The binder covers a stretch of the target that runs from a methionine-rich helical surface, through a short loop, onto a strand. This surface offers both nonpolar side chains and backbone groups that can form hydrogen bonds. The target is an antibiotic biosynthesis monooxygenase from Acidimicrobiia, and the binder is a helical minibinder of 94 residues.

Target sequence: MAESIIVTGVIDIDPDQREAAIAATHTVMEATRAEDGCELYVFSADTADQGRFYVSEQWRDQAAMDAHMASPHLAAFMGAMGEFGVKSASLTKWTGATAEKLM

Starting binder: SGASAQEVLIEMFQENPELFYTLFRLFGDSEEAKEVNELMRQVGRAFKEGEEVDKEELKARFEEIAEALAEERPDDPEAREVVEQLRKLIARLQ

Modelled complex:
């Protein structure tokens, strides 16, 4: 069985920086989606909490995720997030799950 | 010993990227989260061509973060491990 790695997360930033953060997420999403082994990479902005973002990632294997974690575009995004003012970040990696496509 | 600030930051980011997640979890909403954000900015600069990171500024920031963790969470084993990691990074900058 092929088992992808799933990452889910919640990131809170200064709500006054919401628009700038959205723009930065477009840049990192574009670069990350081009990586070998990236199966899903998306940021979602909370419609009610102006400073809250969700991230959903799916990676073919650990090697693909390791290459992502070492990428210059992720480092650039981390620098941008520092400018916005991260208040909290909680990311969870899920391994060992078996996927069943429902549709 | 005597690695540049850029070398230390790039290696820290590439080898221990979860350090930032841990720092935000340990600091929560505290004012000290501002120091973690400044560190993230320094990481971004380390990857940009033509930008420099001041070695003494980075060392001082690692020291401030380590001191804040020791003061706020003196009995937290996870905080103690982060302080140890930060002290190793400080030593590499000497």
């Amino acid at each position: 069985m092929a088992e992808s790695i799933i990452v889910t997360g919640v990131i809170d930033i200064d709500p006054d920086q919401r628009e700038a953060a959205i723009a930065a997420t477009h840049t990192v999403m574009e670069a990350t989606r081009a990586e070998d082994g990236c199966e899903l990479y998306v940021f979602s902005a909370d419609t009610a909490d102006q400073g809250r973002f969700y991230v959903s990632e799916q990676w073919r294997d650990q090697a693909a995720m390791d290459a992502h974690m070492a990428s210059p575009h992720l480092a650039a995004f981390m620098g941008a997030m520092g400018e916005f003012g991260v208040k909290s970040a909680s990311l969870t990696k899920w391994t060992g799950a078996t996927a069943e496509k429902l549709m | 010993s005597g690695a540049s600030a850029q070398e230390v930051l790039i290696e820290m980011f590439q080898e221990n990227p979860e350090l930032f997640y841990t720092l935000f979890r340990l600091f929560g909403d505290s004012e000290e989260a501002k120091e973690v954000n400044e560190l993230m900015r320094q990481v971004g600069r380390a990857f940009k061509e033509g930008e420099e990171v001041d070695k003494e500024e980075l060392k001082a920031r690692f020291e401030e973060i380590a001191e804040a963790l020791a003061e706020e969470r003196p009995d937290d084993p996870e905080a103690r491990e982060v302080v140890e990691q930060l002290r190793k990074l400080i030593a590499r900058l000497q």

All structures and outcomes here are computed predictions, not measurements, and real binding may differ. Each trial makes substitutions in the reference, meaning the best binder so far, beginning with the starting design.

## Trial 1: F13Q and F24Y

Binder Phe13, in helix 1, rests against the target's Leu74, Ala75 and Met78, while Phe24, in helix 2, meets target Val86 and Ser88. The pair F13Q and F24Y is flagged as binding far more loosely than the reference in the prediction. No reliable bound arrangement emerges. Both substitutions bring polar groups to largely nonpolar contacts, a plausible cost, though their shares cannot be separated.

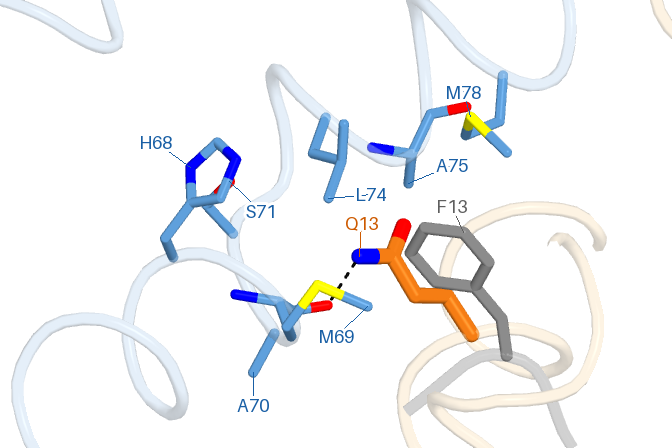
F13Q near target Leu74, Ala75 and Met78, with the old side chain gray, the new one orange and target residues blue. Only one of the repeated predictions is pictured each time, with dashes for its possible hydrogen bonds; the description keeps to bonds found in a majority of the models.

## Trial 2: M40L

Binder Met40, in helix 3, lies against target Met78, Met81, Gly82 and Val86. In terms of binding, M40L is expected to leave the binder on par with the reference, which is retained. Leucine keeps only Gly82 and Val86, and binder Phe20 loses target Met78. A shorter nonpolar side chain seems adequate in this setting.

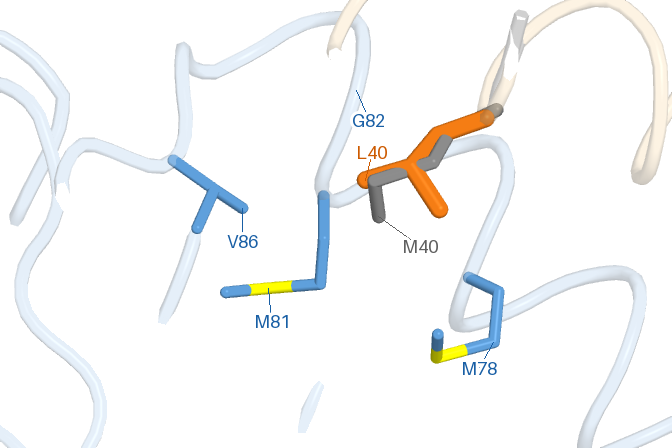
M40L beside target Met78, Met81, Gly82 and Val86.

## Trial 3: N37I

Binder Asn37, in helix 3, touches target Gly82, Gly85 and Val86 and hydrogen-bonds to the Val86 backbone. With N37I, the predicted direction of binding is sharply downward. Isoleucine still meets Gly82 and Val86, but its side chain cannot form the hydrogen bond, which is probably the main loss. Binder Phe24 also leaves Val86. New contacts elsewhere, including a salt bridge from binder Glu18 to target Lys93, do not compensate.

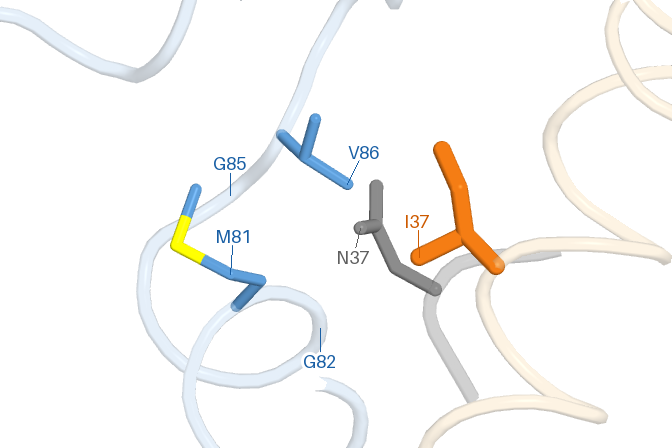
N37I beside target Gly82, Gly85 and Val86.

## Trial 4: Q14R and R41L

Binder Gln14, in helix 1, touches target Ala70. Binder Arg41, in helix 3, lies along target Gly82 and Glu83, with a hydrogen bond to the former's backbone and a salt bridge to the latter. The prediction flags Q14R with R41L as much looser than the reference. The variant cannot be placed on the target with confidence. Leucine cannot supply arginine's polar interactions, but the new charge at position 14 could also be responsible.

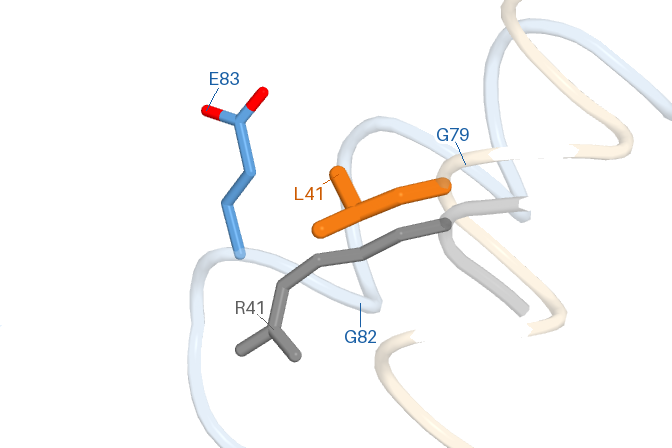
R41L near target Gly79, Gly82 and Glu83.

## Trial 5: Q14M and N37M

Methionine replaces both binder Gln14, next to target Ala70, and binder Asn37, which bonds to the backbone of target Val86. For binding the target, the pair is expected to make the binder far inferior to the reference. Its bound position is uncertain. Losing the asparagine's hydrogen bond would fit trial 3, although Q14M may contribute.

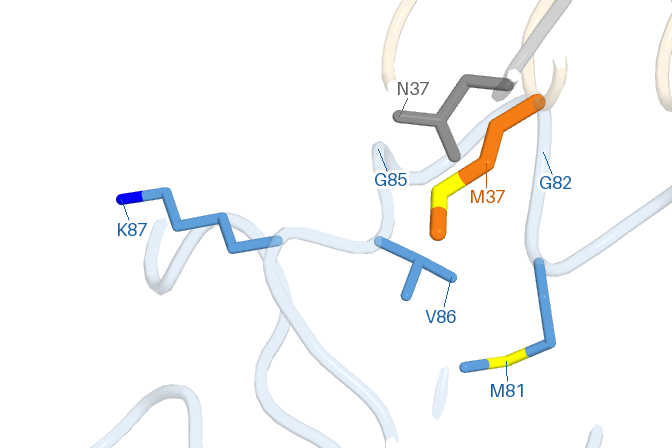
N37M, with the variant laid onto the earlier design's pose, near target Gly82, Gly85 and Val86.

## Trial 6: F13L and F24W

F13L shrinks the binder side chain on target Leu74, Ala75 and Met78, and F24W enlarges the one on Val86 and Ser88. In summary, predicted binding moves downward. Leu13 reaches only target Ala70, and Trp24 lies on target Met78 and Met81. Binder Gln14 loses Ala70, and binder Asn37 no longer nestles against Gly85 and Val86. The reshaped side chains appear to shift the whole binder, with helix 2 picking up target Asp66 and Lys93.

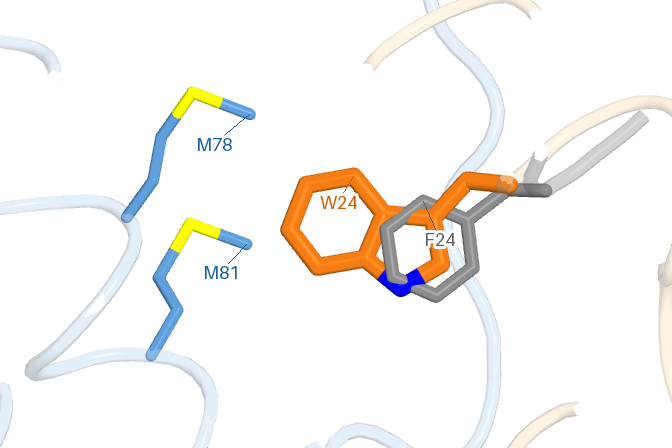
F24W, with the old binder laid onto the new pose, near target Met78 and Met81.

## Trial 7: R61T

Binder Arg61 sits in helix 4 and has no persistent contact with the target. R61T is flagged as tighter in the prediction, and this variant becomes the reference. Threonine makes no persistent contact either, and the salt bridge between binder Arg41 and target Glu83 disappears. The contacts do not explain the gain.

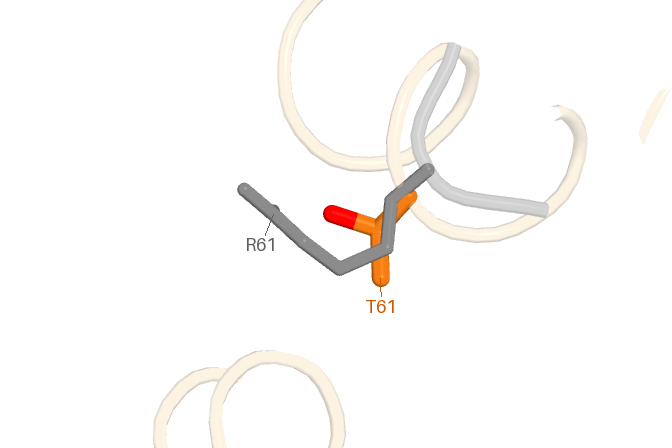
R61T, with no target residue close enough to be drawn.

## Trial 8: M40L

M40L is now made alongside Thr61, where binder Met40 still touches target Met78, Met81, Gly82 and Val86. In terms of predicted binding, it makes the binder inferior to the reference. Leucine keeps all of these but Met81. Its shorter reach may matter, but it also lost Met81 in trial 2 without penalty, so the effect seems to depend on the rest of the binder.

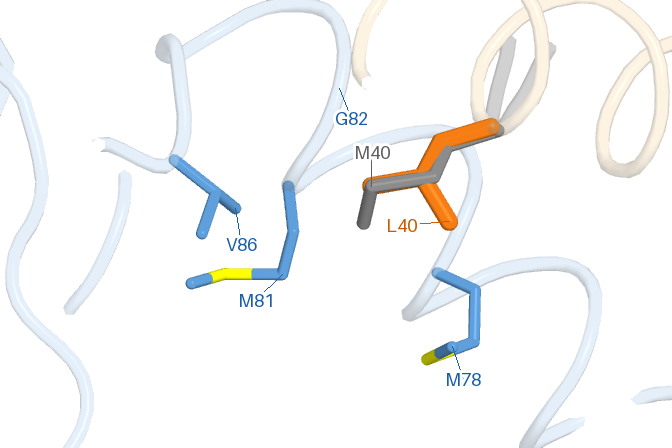
M40L among target Met78, Met81, Gly82 and Val86.

## Trial 9: G44S

Binder Gly44, in helix 3, only grazes target Ala75 and Gly79. The computed direction of binding with G44S is downward. Serine adds a hydrogen bond to the Ala75 backbone, and binder Arg41 regains its salt bridge to target Glu83. Glycine may allow a close approach between the helices that is worth more than these polar gains.

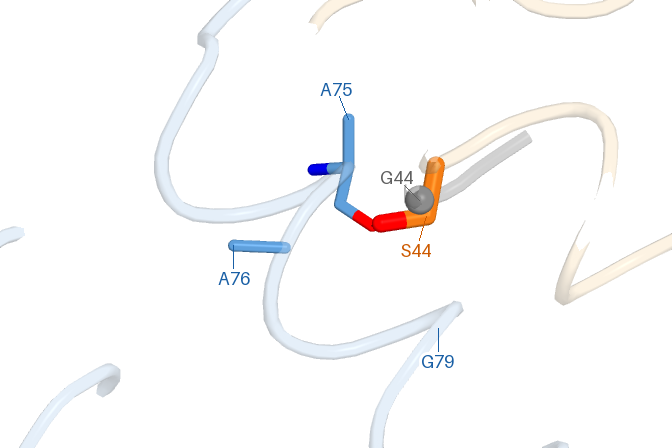
G44S facing target Ala75, Ala76 and Gly79.

## Trial 10: N37V

N37V puts a small, branched side chain in place of binder Asn37, which contacts target Gly82, Gly85 and Val86. It is flagged as looser than the reference in modelled binding. Like isoleucine, valine keeps Gly82 and Val86 but gives up Gly85 and the hydrogen bond to the Val86 backbone. The bridge from binder Glu18 to target Lys93 appears again. The position seems to need polar chemistry more than nonpolar filling.

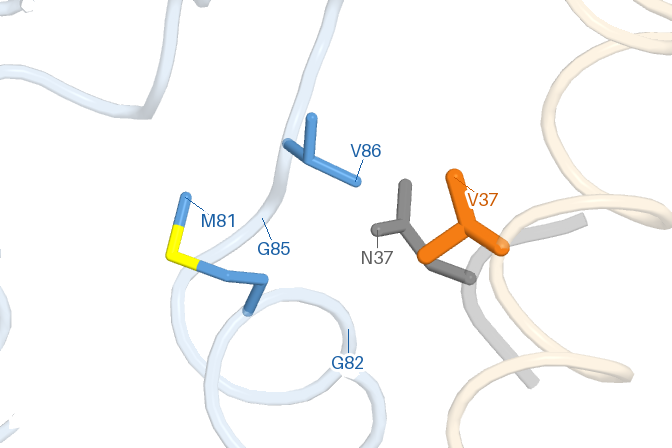
N37V beside target Gly82, Gly85 and Val86.

## Trial 11: F24L and M40L

Leucine replaces binder Phe24, which in this reference touches target Val86, and binder Met40, which spans Met78, Met81, Gly82 and Val86. As a partner for the target, the variant is predicted to be inferior to the reference. Leu24 meets target Val86 and Ala89, while Leu40 holds only Met78 and Gly82. Thinner packing may be the cause, but M40L alone already sets this reference back, so the effect of F24L is unclear.

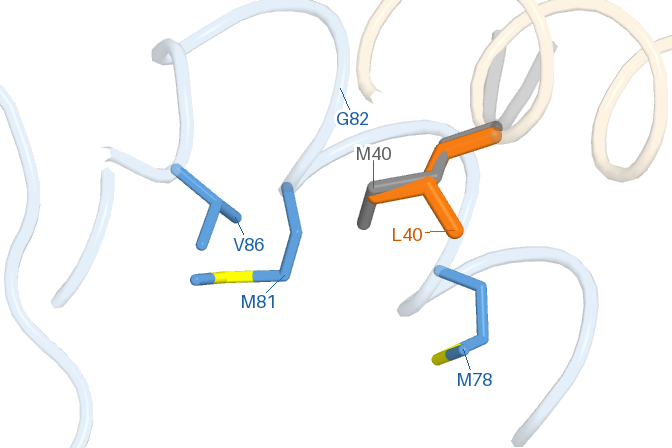
M40L near target Met78, Met81, Gly82 and Val86.

## Trial 12: G44A

G44A adds a methyl group where binder Gly44 skims target Ala75 and Gly79. In short, expected binding goes down. Alanine makes the same faint contacts, and the salt bridge from binder Arg41 to target Glu83 returns. Together with the serine result, this suggests that even a small side chain is unwelcome here, though the contacts show no clear cause.

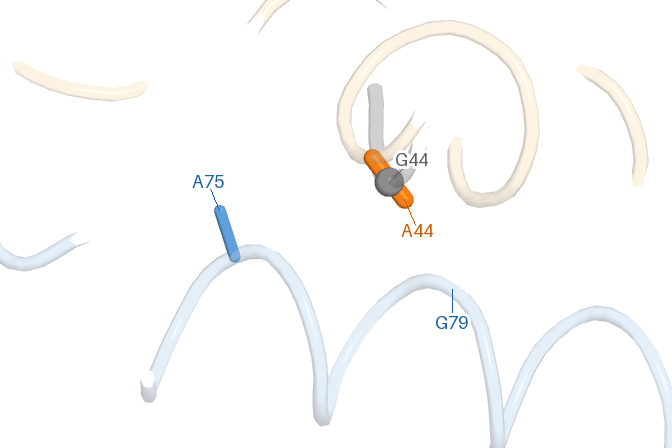
G44A facing target Ala75 and Gly79.

## Trial 13: A33M and M40L

Binder Ala33, in helix 3, has no lasting target contact, while binder Met40 touches target Met78, Met81, Gly82 and Val86. The prediction flags A33M with M40L as tighter than the reference, and both are carried forward. Met33 reaches target Val86, and Leu40 sits on Met78 and Gly82. Because M40L alone worsens the same reference in trial 8, the gain points to Met33, whose long nonpolar side chain probably covers Val86 in a way alanine cannot.

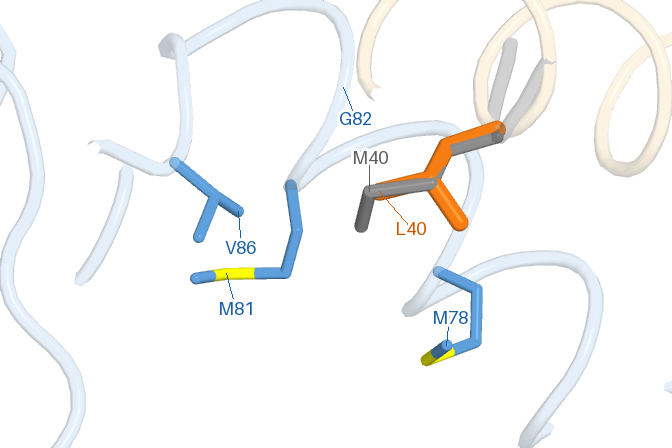
M40L shown with target Met78, Met81, Gly82 and Val86.

## Trial 14: F13L and Q14Y

Binder Phe13 now contacts target Ala70, Leu74, Ala75 and Met78, and binder Gln14 touches Ala70 and hydrogen-bonds to its backbone. In modelled binding, F13L with Q14Y makes the binder far inferior to the reference. Neither new residue holds a steady contact. Farther away, binder Phe24 and Met33 lose target Val86, and binder Asn37 loses Gly82, although helix 2 gains target Leu91 and Lys93. Releasing helix 1 may unsettle the whole interface, but neither substitution can be singled out.

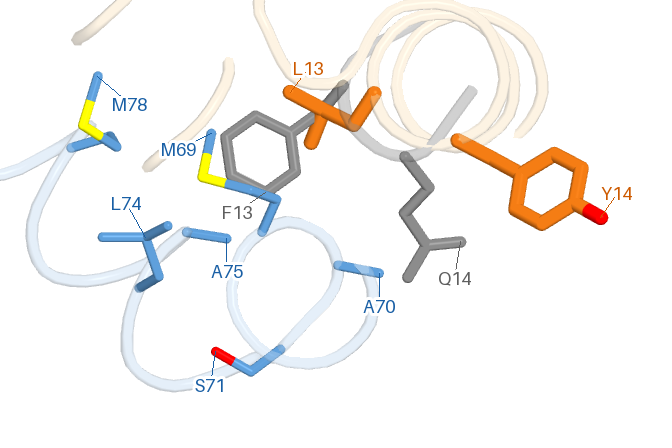
F13L and Q14Y near target Ala70, Leu74, Ala75 and Met78.

## Trial 15: F13Q

F13Q alone removes the binder's ring from target Ala70, Leu74, Ala75 and Met78. The direction for predicted binding is downward. Glutamine keeps Met78 and hydrogen-bonds to the backbone of target Met69, but binder Gln14 lets go of Ala70 and binder Phe24 of Val86. The new bond apparently cannot replace a broad aromatic face on this nonpolar patch.

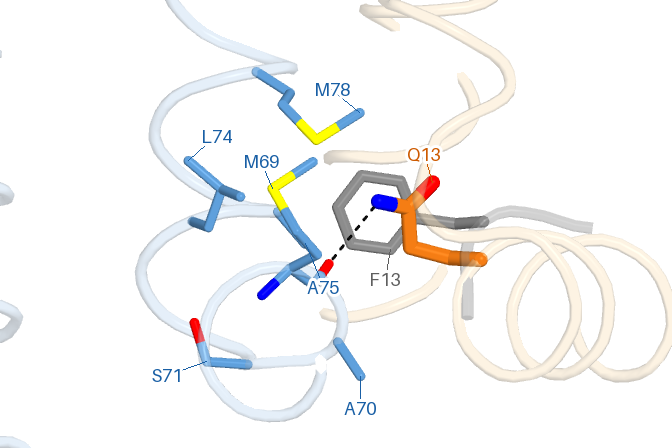
F13Q near target Met69, Ala70, Leu74, Ala75 and Met78.

## Trial 16: Y21F and D29G

Binder Tyr21, in helix 2, leans on target Met69, and binder Asp29, in a loop, brushes target Lys87 and Ser88. Y21F with D29G is flagged as tighter in computed binding, and the variant becomes the reference. Phe21 keeps Met69, while Gly29 forms a backbone-to-backbone hydrogen bond with Lys87. Glycine's flexibility may let the loop settle against the strand, and dropping the tyrosine hydroxyl may suit a nonpolar neighbor. Neither substitution is tested alone.

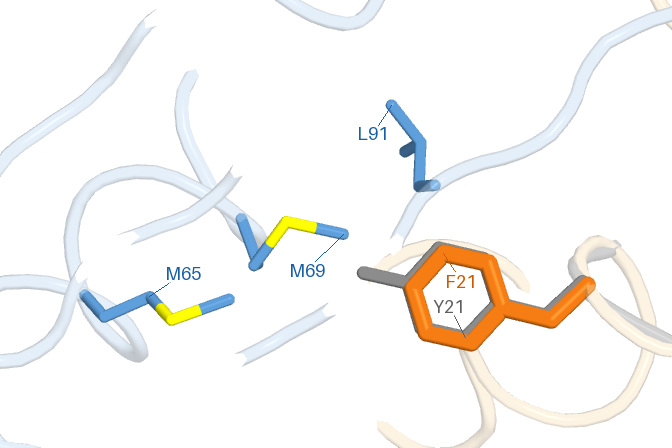
Y21F near target Met65, Met69 and Leu91.

## Trial 17: M33W

Binder Met33 lies against target Val86 and Lys87. In terms of binding, M33W is expected to leave the binder far inferior to the reference. Tryptophan keeps both neighbors, adds target Ser88 and hydrogen-bonds to the Lys87 backbone, yet binder Phe24 loses Val86. The rigid, bulky ring probably disturbs nearby packing that flexible methionine accommodates.

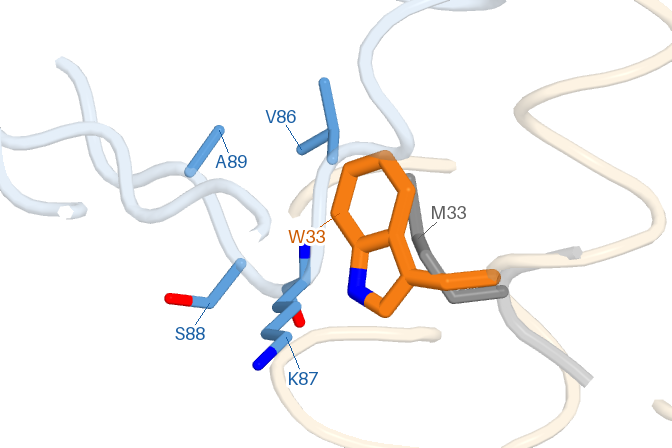
M33W beside target Val86, Lys87 and Ser88.

## The resulting design and what the target favors

The best design overall comes from trial 16 and carries Y21F, D29G, A33M, M40L and R61T. It is predicted to bind far better than the starting binder, and its interface is modelled with confidence.

Final binder: SGASAQEVLIEMFQENPELFFTLFRLFGGSEEMKEVNELLRQVGRAFKEGEEVDKEELKATFEEIAEALAEERPDDPEAREVVEQLRKLIARLQ

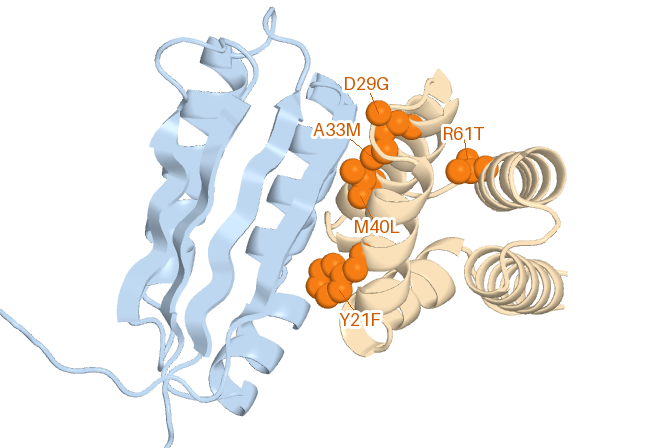
The whole final complex, with the target pale blue, the binder pale orange and side chains that differ from the start as orange spheres.

On the target's helical surface, the predictions favor aromatic side chains, most clearly binder Phe13 over Ala70, Leu74, Ala75 and Met78. Binder Phe21 covers target Met69, and binder Phe47, never varied, covers Pro72 and Ala75. Toward the strand, they favor nonpolar side chains of moderate bulk around target Val86, supplied by binder Phe24 and a flexible Met33. Position 40 carries leucine against target Met78 and Gly82, though leucine alone offers no predicted advantage over methionine.

The favored polar contacts go to the target's backbone. Binder Asn37 bonding to Val86 has the strongest support. Binder Gln14 to Ala70, Gly29 to Lys87 and Arg41 to Gly82 follow the same pattern, but these positions are only varied in pairs. The predictions also prefer glycine at binder position 44 and, for no evident reason, threonine at 61.

They disfavor replacing the ring at 13 with a smaller or polar side chain, a nonpolar residue at 37, tryptophan at 33, and even a small side chain at 44. An added hydrogen bond or salt bridge does not by itself mean better predicted binding, particularly when existing packing is lost along the way.